Student: The target is a bacterial HNH endonuclease, or possibly one domain of it, and the binder is a nanobody.

Target sequence: MSNFDNQQVKRVSEFVQKYMRDNKIDKMSADECAEILASNGILSNTVGPKPGFNFRQMLRDGRDGIIDLVDGAYQVRPKAKWIIFNNPNKKTSP

Starting nanobody: QVQLVESGGGVVQTGDSLMLSCTVSGHSFSSYVMGWFRQTPRKQREFVAAILLGVSITIYGNSVKGRFTVSRDNAKNMVYLRMNSLKPEDTAVYFCAVGRKSSAILELPESYAYWGQGTQVTVSS

Structure prediction before any mutation:
Amino acid sequence: MSNFDNQQVKRVSEFVQKYMRDNKIDKMSADECAEILASNGILSNTVGPKPGFNFRQMLRDGRDGIIDLVDGAYQVRPKAKWIIFNNPNKKTSP
Amino acid sequence: QVQLVESGGGVVQTGDSLMLSCTVSGHSFSSYVMGWFRQTPRKQREFVAAILLGVSITIYGNSVKGRFTVSRDNAKNMVYLRMNSLKPEDTAVYFCAVGRKSSAILELPESYAYWGQGTQVTVSS
């Protein structure tokens, strides 16, 4: 069970991807994404014990298949830091 | 239905170069990750390389970094693995794979939904 739904994931994904496209950024850390999402009223960054927790929980829930994965999110290996890459040709799931 | 076909394998000598191709067919790329893995008898599949479609971000396994290059041709729906300075230790069946929508960990085979049948690369001393 997730505290997020796929509409929230879509809103987050679209905002982060647009932000990277508009600023010509190839990739961002999870903490950077969490900050811009909160600054723009998209996803709170004050939930949990520290900044970035809320967004990383959304990423973990997506990795676990409970909700859709945030567009562009990956880890190179287990327990590595999350990175979100700019995917200008990505098509969203139906 | 996504279908993957690897080609370009063969027998080469130590120090040679070889380029593998992966043709992707079916519906459009809905995933943003393509990976290359390799496997020898009695061993688990080893991560070789990945490419994040769109911005061409590439990731390499430690054993091939600096020698192998992954690239793509979006017009042809193809992904390539250029293998330089080949060693006998590179002998394996090479597989291309398409990442799962909901899996994020690039080095894990479990992160990939569709796999090709593989192409053999044999590097002689």
């Amino acid at each position: 069970m997730s505290n997020f739904d796929n509409q929230q994931v879509k809103r987050v994904s679209e905002f982060v991807q647009k932000y990277m496209r508009d600023n010509k950024i190839d990739k961002m850390s999870a903490d950077e994404c969490a900050e811009i999402l909160a600054s723009n009223g998209i996803l709170s960054n004050t939930v949990g014990p520290k900044p970035g927790f809320n967004f990383r929980q959304m990423l973990r829930d997506g990795r676990d298949g409970i909700i859709d994965l945030v567009d562009g999110a990956y880890q190179v290996r287990p327990k590595a830091k999350w990175i979100i890459f700019n995917n200008p040709n990505k098509k969203t799931s139906p | 239905q996504v279908q993957l076909v690897e080609s370009g394998g063969g027998v080469v000598q130590t120090g040679d170069s070889l380029m593998l191709s992966c043709t992707v067919s079916g519906h459009s790329f809905s995933s943003y990750v393509m990976g290359w893995f390799r496997q020898t008898p009695r061993k688990q599949r080893e991560f070789v390389a990945a490419i994040l479609l769109g911005v061409s971000i590439t990731i390499y396994g430690n054993s091939v970094k600096g020698r192998f290059t992954v690239s793509r041709d979006n017009a042809k729906n193809m992904v390539y693995l250029r293998m330089n300075s080949l060693k006998p230790e590179d002998t394996a069946v090479y597989f291309c794979a398409v990442g799962r929508k909901s899996s994020a960990i690039l080095e894990l085979p479990e992160s990939y939904a569709y796999w090709g049948q593989g192409t053999q690369v044999t590097v002689s001393s």

Where do they meet?

Tutor: Mostly on target loops, including the stretches from A73 to P78 and F85 to P88, with helical R63 nearby. Numbering runs sequentially along each chain, without an antibody scheme. All structures and binding outcomes here are computational estimates, and none has been measured.

Student: With the starting nanobody as the current lead, is L108->D a favourable change?

Tutor: No, it is predicted to be unfavourable. L108, in the binder's CDR3, rests against target P78, while aspartate finds no lasting partner. A short, charged side chain is probably a poor match for proline's nonpolar ring.

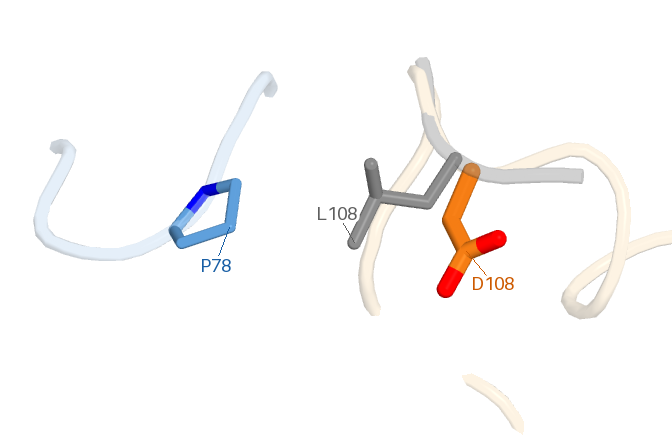
L108->D beside target P78, with the old side chain gray, the new one orange and target residues blue. Each close-up shows one of several predicted models, with close polar atoms joined by dashes; some don't hold up in repeat predictions, and the text doesn't count them.

Student: Is the Y32->L variant worse at binding than the current lead?

Tutor: Yes, it is predicted to be worse. Y32 in CDR1 hydrogen-bonds to the backbone of target A73 and lies against F85 and N87. Leucine keeps none of this, and binder L52 loses target Y74, although binder V33 picks it up. The aromatic ring may supply reach that leucine lacks.

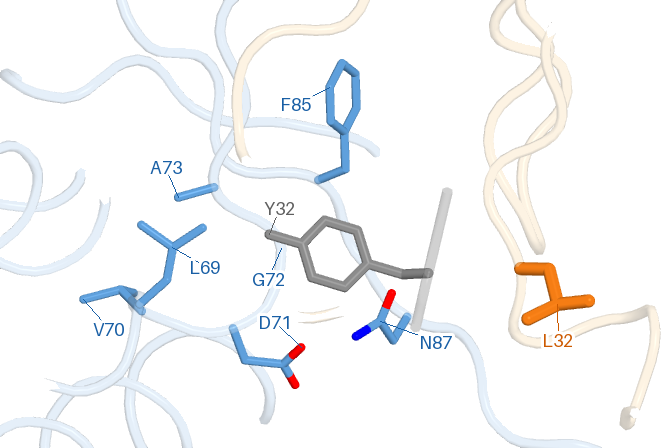
Y32->L with target A73, F85 and N87.

Student: Does combining L52->S, V55->L, K101->A and L108->F gain or lose affinity?

Tutor: It loses predicted affinity, and the binder shifts. In CDR2, serine gives up L52's contacts with target Y74 and F85, while L55 only grazes D26 instead of meeting F85 and N86. In CDR3, A101 drops a faint contact with target L69, and F108 keeps P78. Losing nonpolar cover on F85 is a plausible cause, but no substitution is isolated.

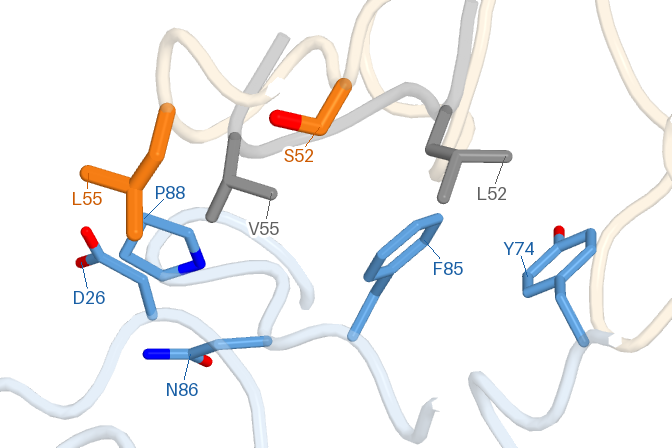
V55->L and L52->S with target D26, Y74, F85 and N86.

Student: Could A104->G give a tighter hold?

Tutor: No, the modelled hold is far looser. A104 in CDR3 sets its methyl group against target L69 and W82 and makes a backbone hydrogen bond with Q75. Glycine keeps the bond but loses the packing, and the binder moves. The methyl probably fills a small hollow, and glycine may also make the loop floppier.

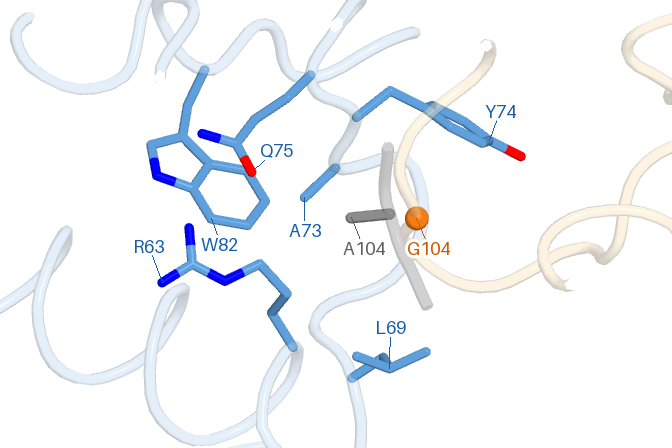
A104->G with target L69, Q75 and W82.

Student: Are S30->Q, L52->V, L106->M and E107->W favourable together?

Tutor: No, the prediction is unfavourable. Binder L106 packs against target Y74 and V76, E107 forms a salt bridge with R77, and both bond to the target's backbone. In the shifted pose, none of the four new residues holds a stable contact, so L52's packing and S30's faint touch on target K91 go too. Disrupting the CDR3 pairing may matter most, though the blame cannot be divided.

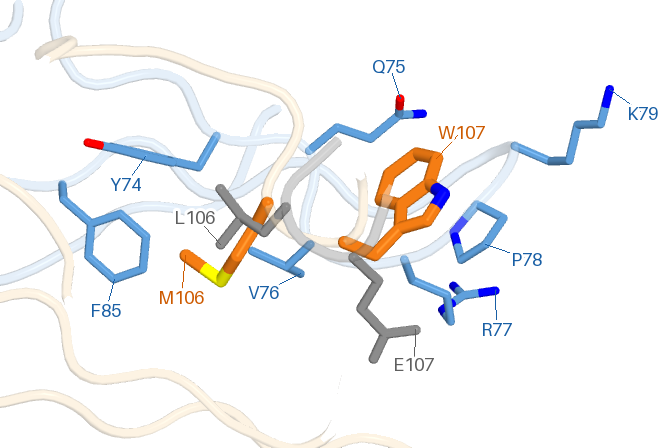
L106->M and E107->W with target Y74, Q75, V76 and R77.

Student: Is the A104->I variant worse than the current lead?

Tutor: Yes, far worse in the prediction. Isoleucine retains alanine's contacts and adds target R63 and Y74, while binder Y32 loses target F85. The added contacts don't explain the decline. Perhaps a branched side chain strains the fit in this tight spot.

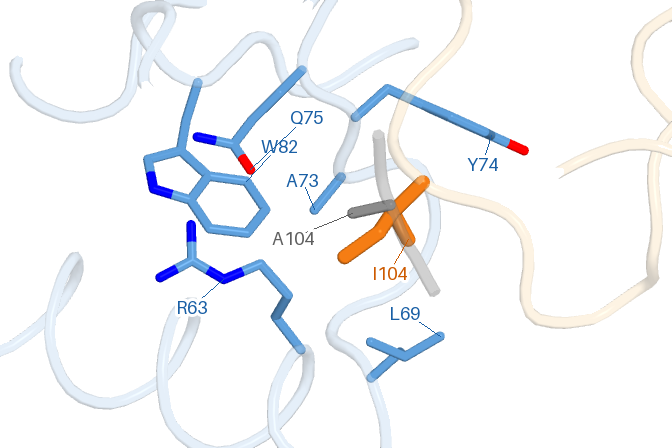
A104->I with target R63, L69, Y74 and W82.

Student: Do L52->E, V55->S, I57->Y and I105->N together gain or lose affinity?

Tutor: They lose a great deal of predicted affinity, and no reliable pose emerges. In the current lead, binder L52, V55 and I57 all cover target F85, and I105 lies against R63, Q75, R77 and P78. Making both patches more polar plausibly removes much of the hydrophobic burial.

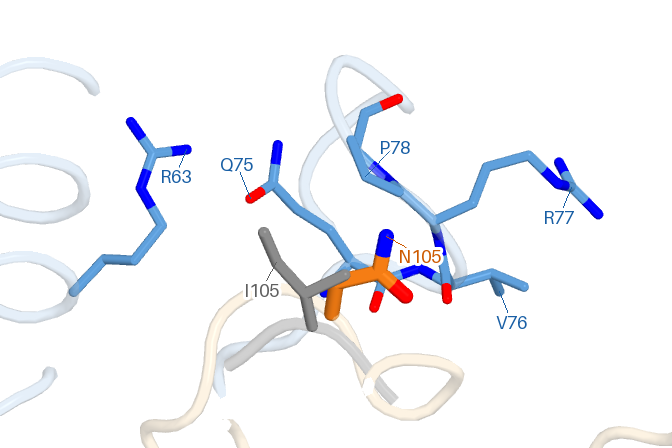
I105->N, laid onto the earlier design's pose, with target R63, Q75, R77 and P78.

Student: Could V55->D, A104->S, I105->F and E107->H tighten the hold?

Tutor: No, the expected hold is far looser, with no trustworthy placement. The variant puts a charge where V55 meets target F85, alters two snug CDR3 side chains, and removes the acid that pairs with target R77. Any of these could contribute.

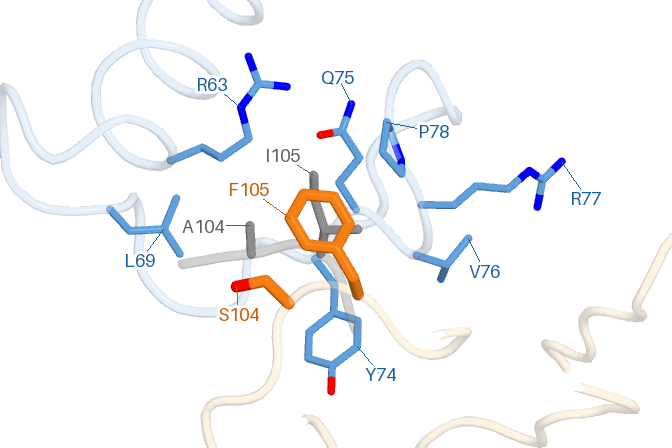
I105->F and A104->S with target R63, L69, R77 and P78.

Student: Is A104->Y a favourable change?

Tutor: No, it is computed to be unfavourable. Tyrosine keeps target L69 and the Q75 backbone bond and reaches R63, but loses W82, while binder I105 loses R63. The ring seems unable to sit where the methyl does. It costs less than isoleucine, so size alone is not the explanation.

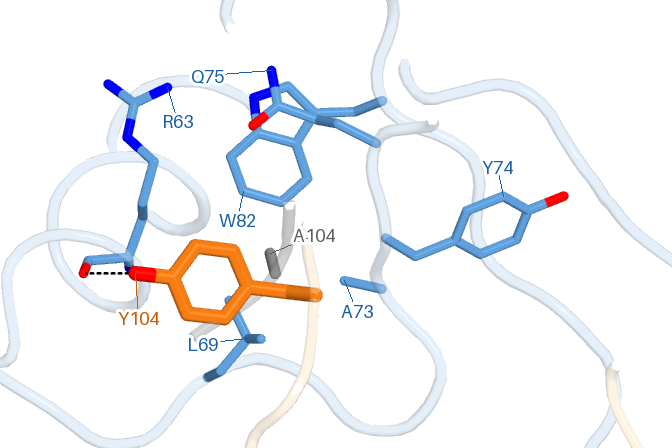
A104->Y with target R63, L69, Q75 and W82.

Student: Does the G54->F variant bind worse than the current lead?

Tutor: Yes, it is modelled as worse. G54 in CDR2 only skims target N87 and P88. Phenylalanine packs against both and N89, but binder Y32 loses target F85. A ring on this fairly polar edge may offer little, or the loop may need glycine's flexibility.

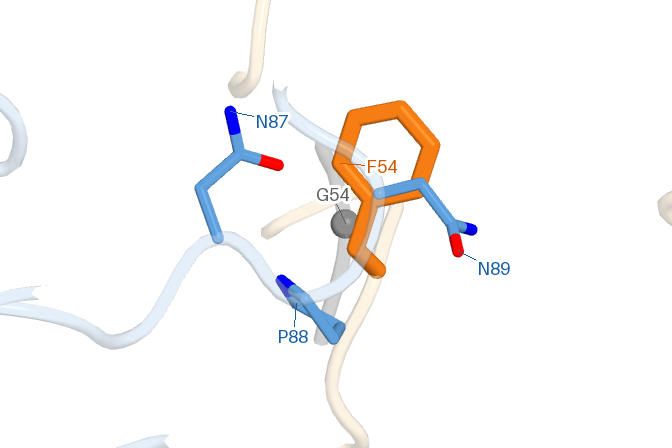
G54->F with target N87, P88 and N89.

Student: Does the variant with I57->L, S102->N, I105->P and L108->V gain or lose affinity?

Tutor: It loses heavily in predicted affinity, and its pose is uncertain. In the current lead, I57 meets target K27 and F85, S102 brushes G62, R63 and L69, and I105 and L108 share P78. Proline could distort CDR3 where it pairs with the target's backbone, but that is one suspect among four.

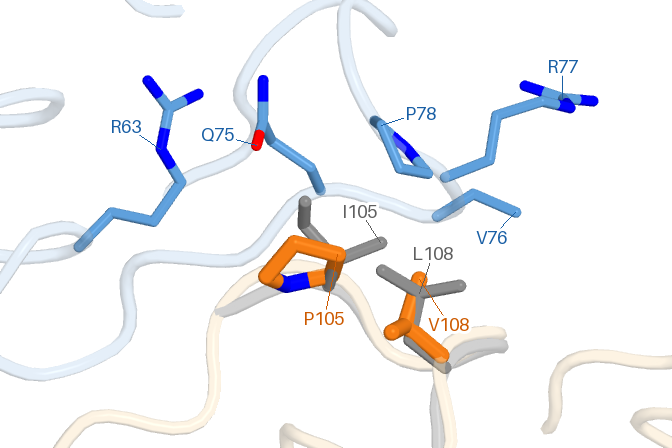
I105->P and L108->V with target R63, R77 and P78.

Student: Could V55->T, S103->R, A104->N and L106->S give a tighter hold?

Tutor: No, the prediction is a far looser hold without a dependable pose. Binder S103 only grazes target L69, but the other three pack against hydrophobic target residues, including F85, W82 and V76. Polar replacements probably suit those surfaces poorly.

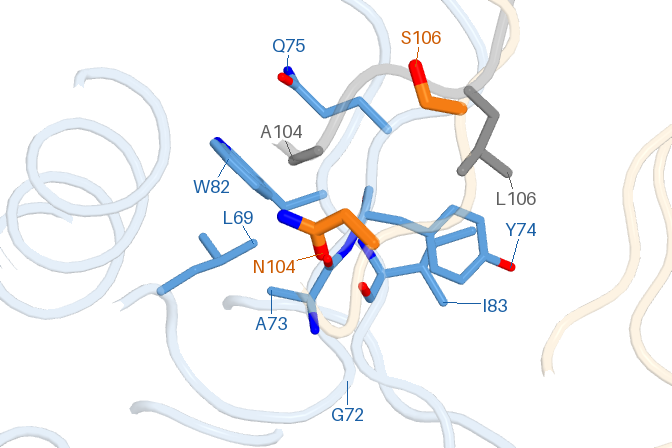
A104->N and L106->S, laid onto the earlier design's pose, with target L69, Y74, Q75 and W82.

Student: Is I59->V a favourable change?

Tutor: It is neutral in the prediction, so the current lead stays. Both side chains at this CDR2 position touch target V76, which suggests isoleucine's extra carbon is dispensable.

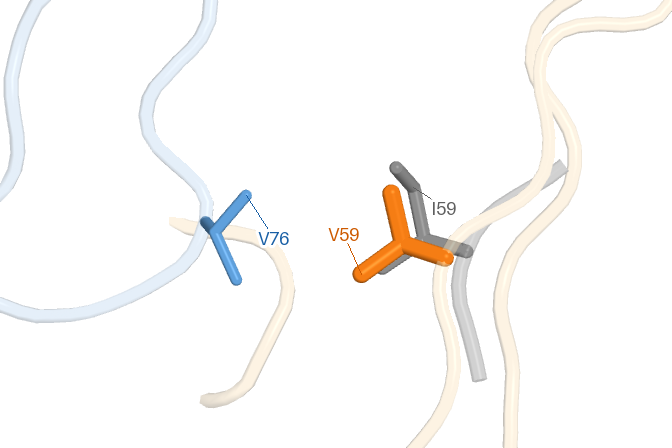
I59->V with target V76.

Student: Is the variant with Y32->F, L52->I, I59->V and S102->N worse than the current lead?

Tutor: No, it is predicted to bind better and becomes the current lead, with all four carried forward. N102 turns serine's glancing contact into packing on target L69 and a hydrogen bond to its backbone. F32 keeps N87 but loses F85 and the A73 bond. I52 keeps F85, binder V33 takes over Y74, and V59 stays on V76. Binder A104 also gains target R63, while L106 loses its backbone bond with V76. The asparagine's longer polar reach is an appealing explanation, but it is not tested alone.

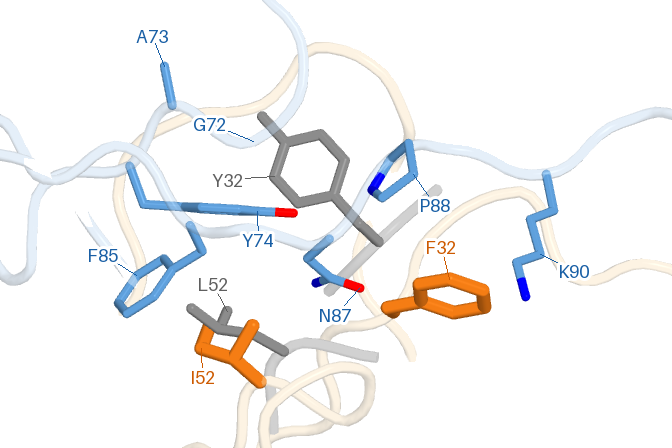
Y32->F and L52->I with target A73, Y74, F85 and N87.

Student: Do S30->L, S31->H, V55->H and N102->Y together gain or lose affinity?

Tutor: They lose much of the predicted affinity, leaving no credible pose. In the current lead, the two CDR1 serines only brush target N89, V55 sits against D26 and N86, and N102 bonds to L69. All four replacements are larger, so crowding or loss of that bond could be responsible.

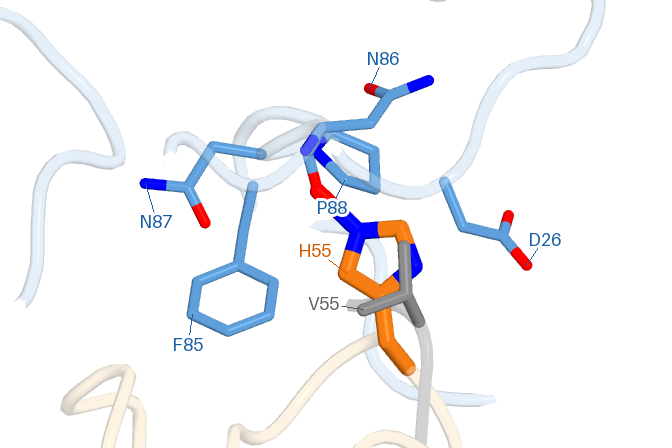
V55->H with target D26, F85 and N86.

Student: Could V55->N tighten the hold?

Tutor: No, the computed hold is far looser. Asparagine abandons valine's contacts with target D26 and N86, the binder shifts, and its F32 leaves N87. New bonds from binder N102 to the target backbone at G62 and I67 do not compensate. Despite its polar neighbours, position 55 seems to need compact nonpolar packing.

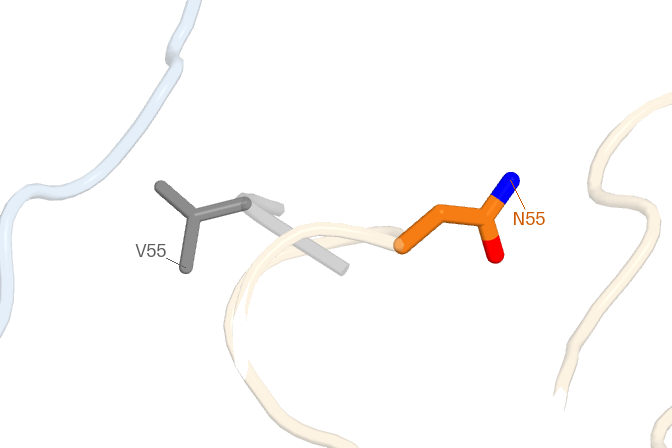
V55->N, with the old binder laid onto the new pose and no target residue near enough to draw.

Student: Is S103->K a favourable change?

Tutor: Yes, it is predicted to be favourable, and lysine is carried into the new current lead. Like serine, this CDR3 residue only skims target L69 and Y74, though neighbouring A104 now packs against L69. The direct contacts don't explain the gain. Lysine may subtly settle the loop.

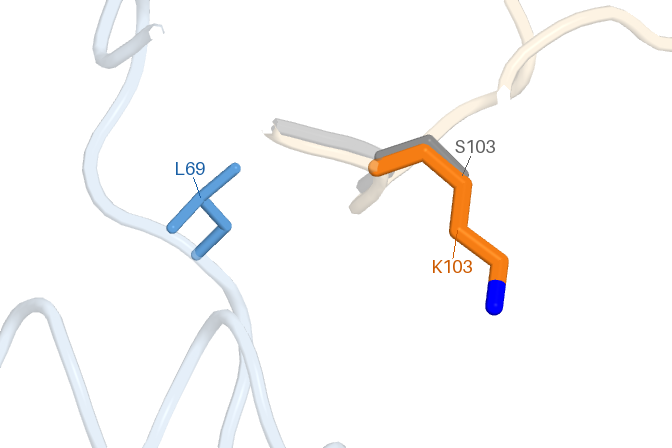
S103->K with target L69.

Student: Is the V55->F variant worse than the current lead?

Tutor: Yes, it is expected to be far worse. Phenylalanine keeps target D26 and N86 and adds P88, and binder L108 regains P78, but N102 loses its bond to the L69 backbone. The bulky ring may tilt the binder enough to disturb CDR3.

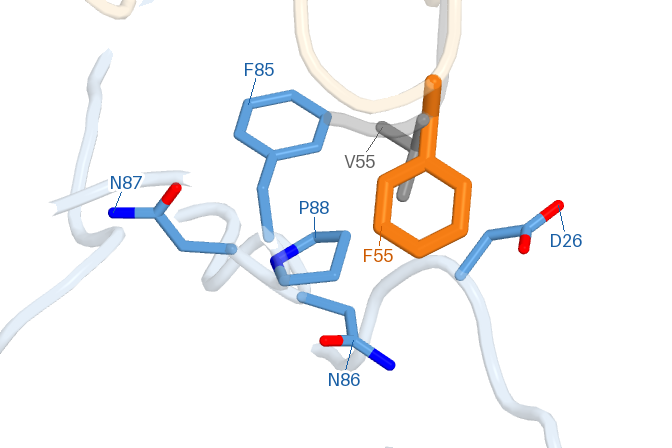
V55->F with target D26, N86 and P88.

Student: Which design is best overall?

Tutor: The one carrying Y32->F, L52->I, I59->V, S102->N and S103->K. It is predicted to bind far better than the start, with a confidently modelled interface.

Final sequence: QVQLVESGGGVVQTGDSLMLSCTVSGHSFSSFVMGWFRQTPRKQREFVAAIILGVSITVYGNSVKGRFTVSRDNAKNMVYLRMNSLKPEDTAVYFCAVGRKNKAILELPESYAYWGQGTQVTVSS

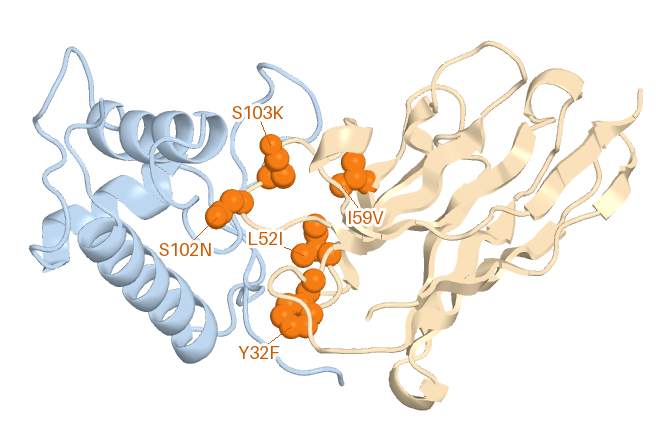
The whole final complex, with the target pale blue, the binder pale orange and side chains that differ from the start as orange spheres.

Student: What does this target want from a binder?

Tutor: The predictions favour a CDR3 that pairs with the target's backbone at Q75 and V76. Alanine at 104 fits against target R63, L69 and W82, hydrophobic I105 and L106 cover P78, Y74 and V76, and acidic E107 meets R77. Asparagine at 102 bonds to target D68 and L69, and lysine is preferred to serine at 103. The preferences at 102 and 105 to 107 rest on contacts and combined substitutions, so they are less certain.

Elsewhere, the models favour an aromatic ring at 32 against target N87, aliphatic residues at 52 and 57 over F85, compact valine at 55, and valine or isoleucine at 59. They disfavour glycine or bulk at 104, asparagine or phenylalanine at 55, leucine at 32, phenylalanine at 54 and aspartate at 108. Adding contacts with a larger side chain does not by itself improve predicted binding.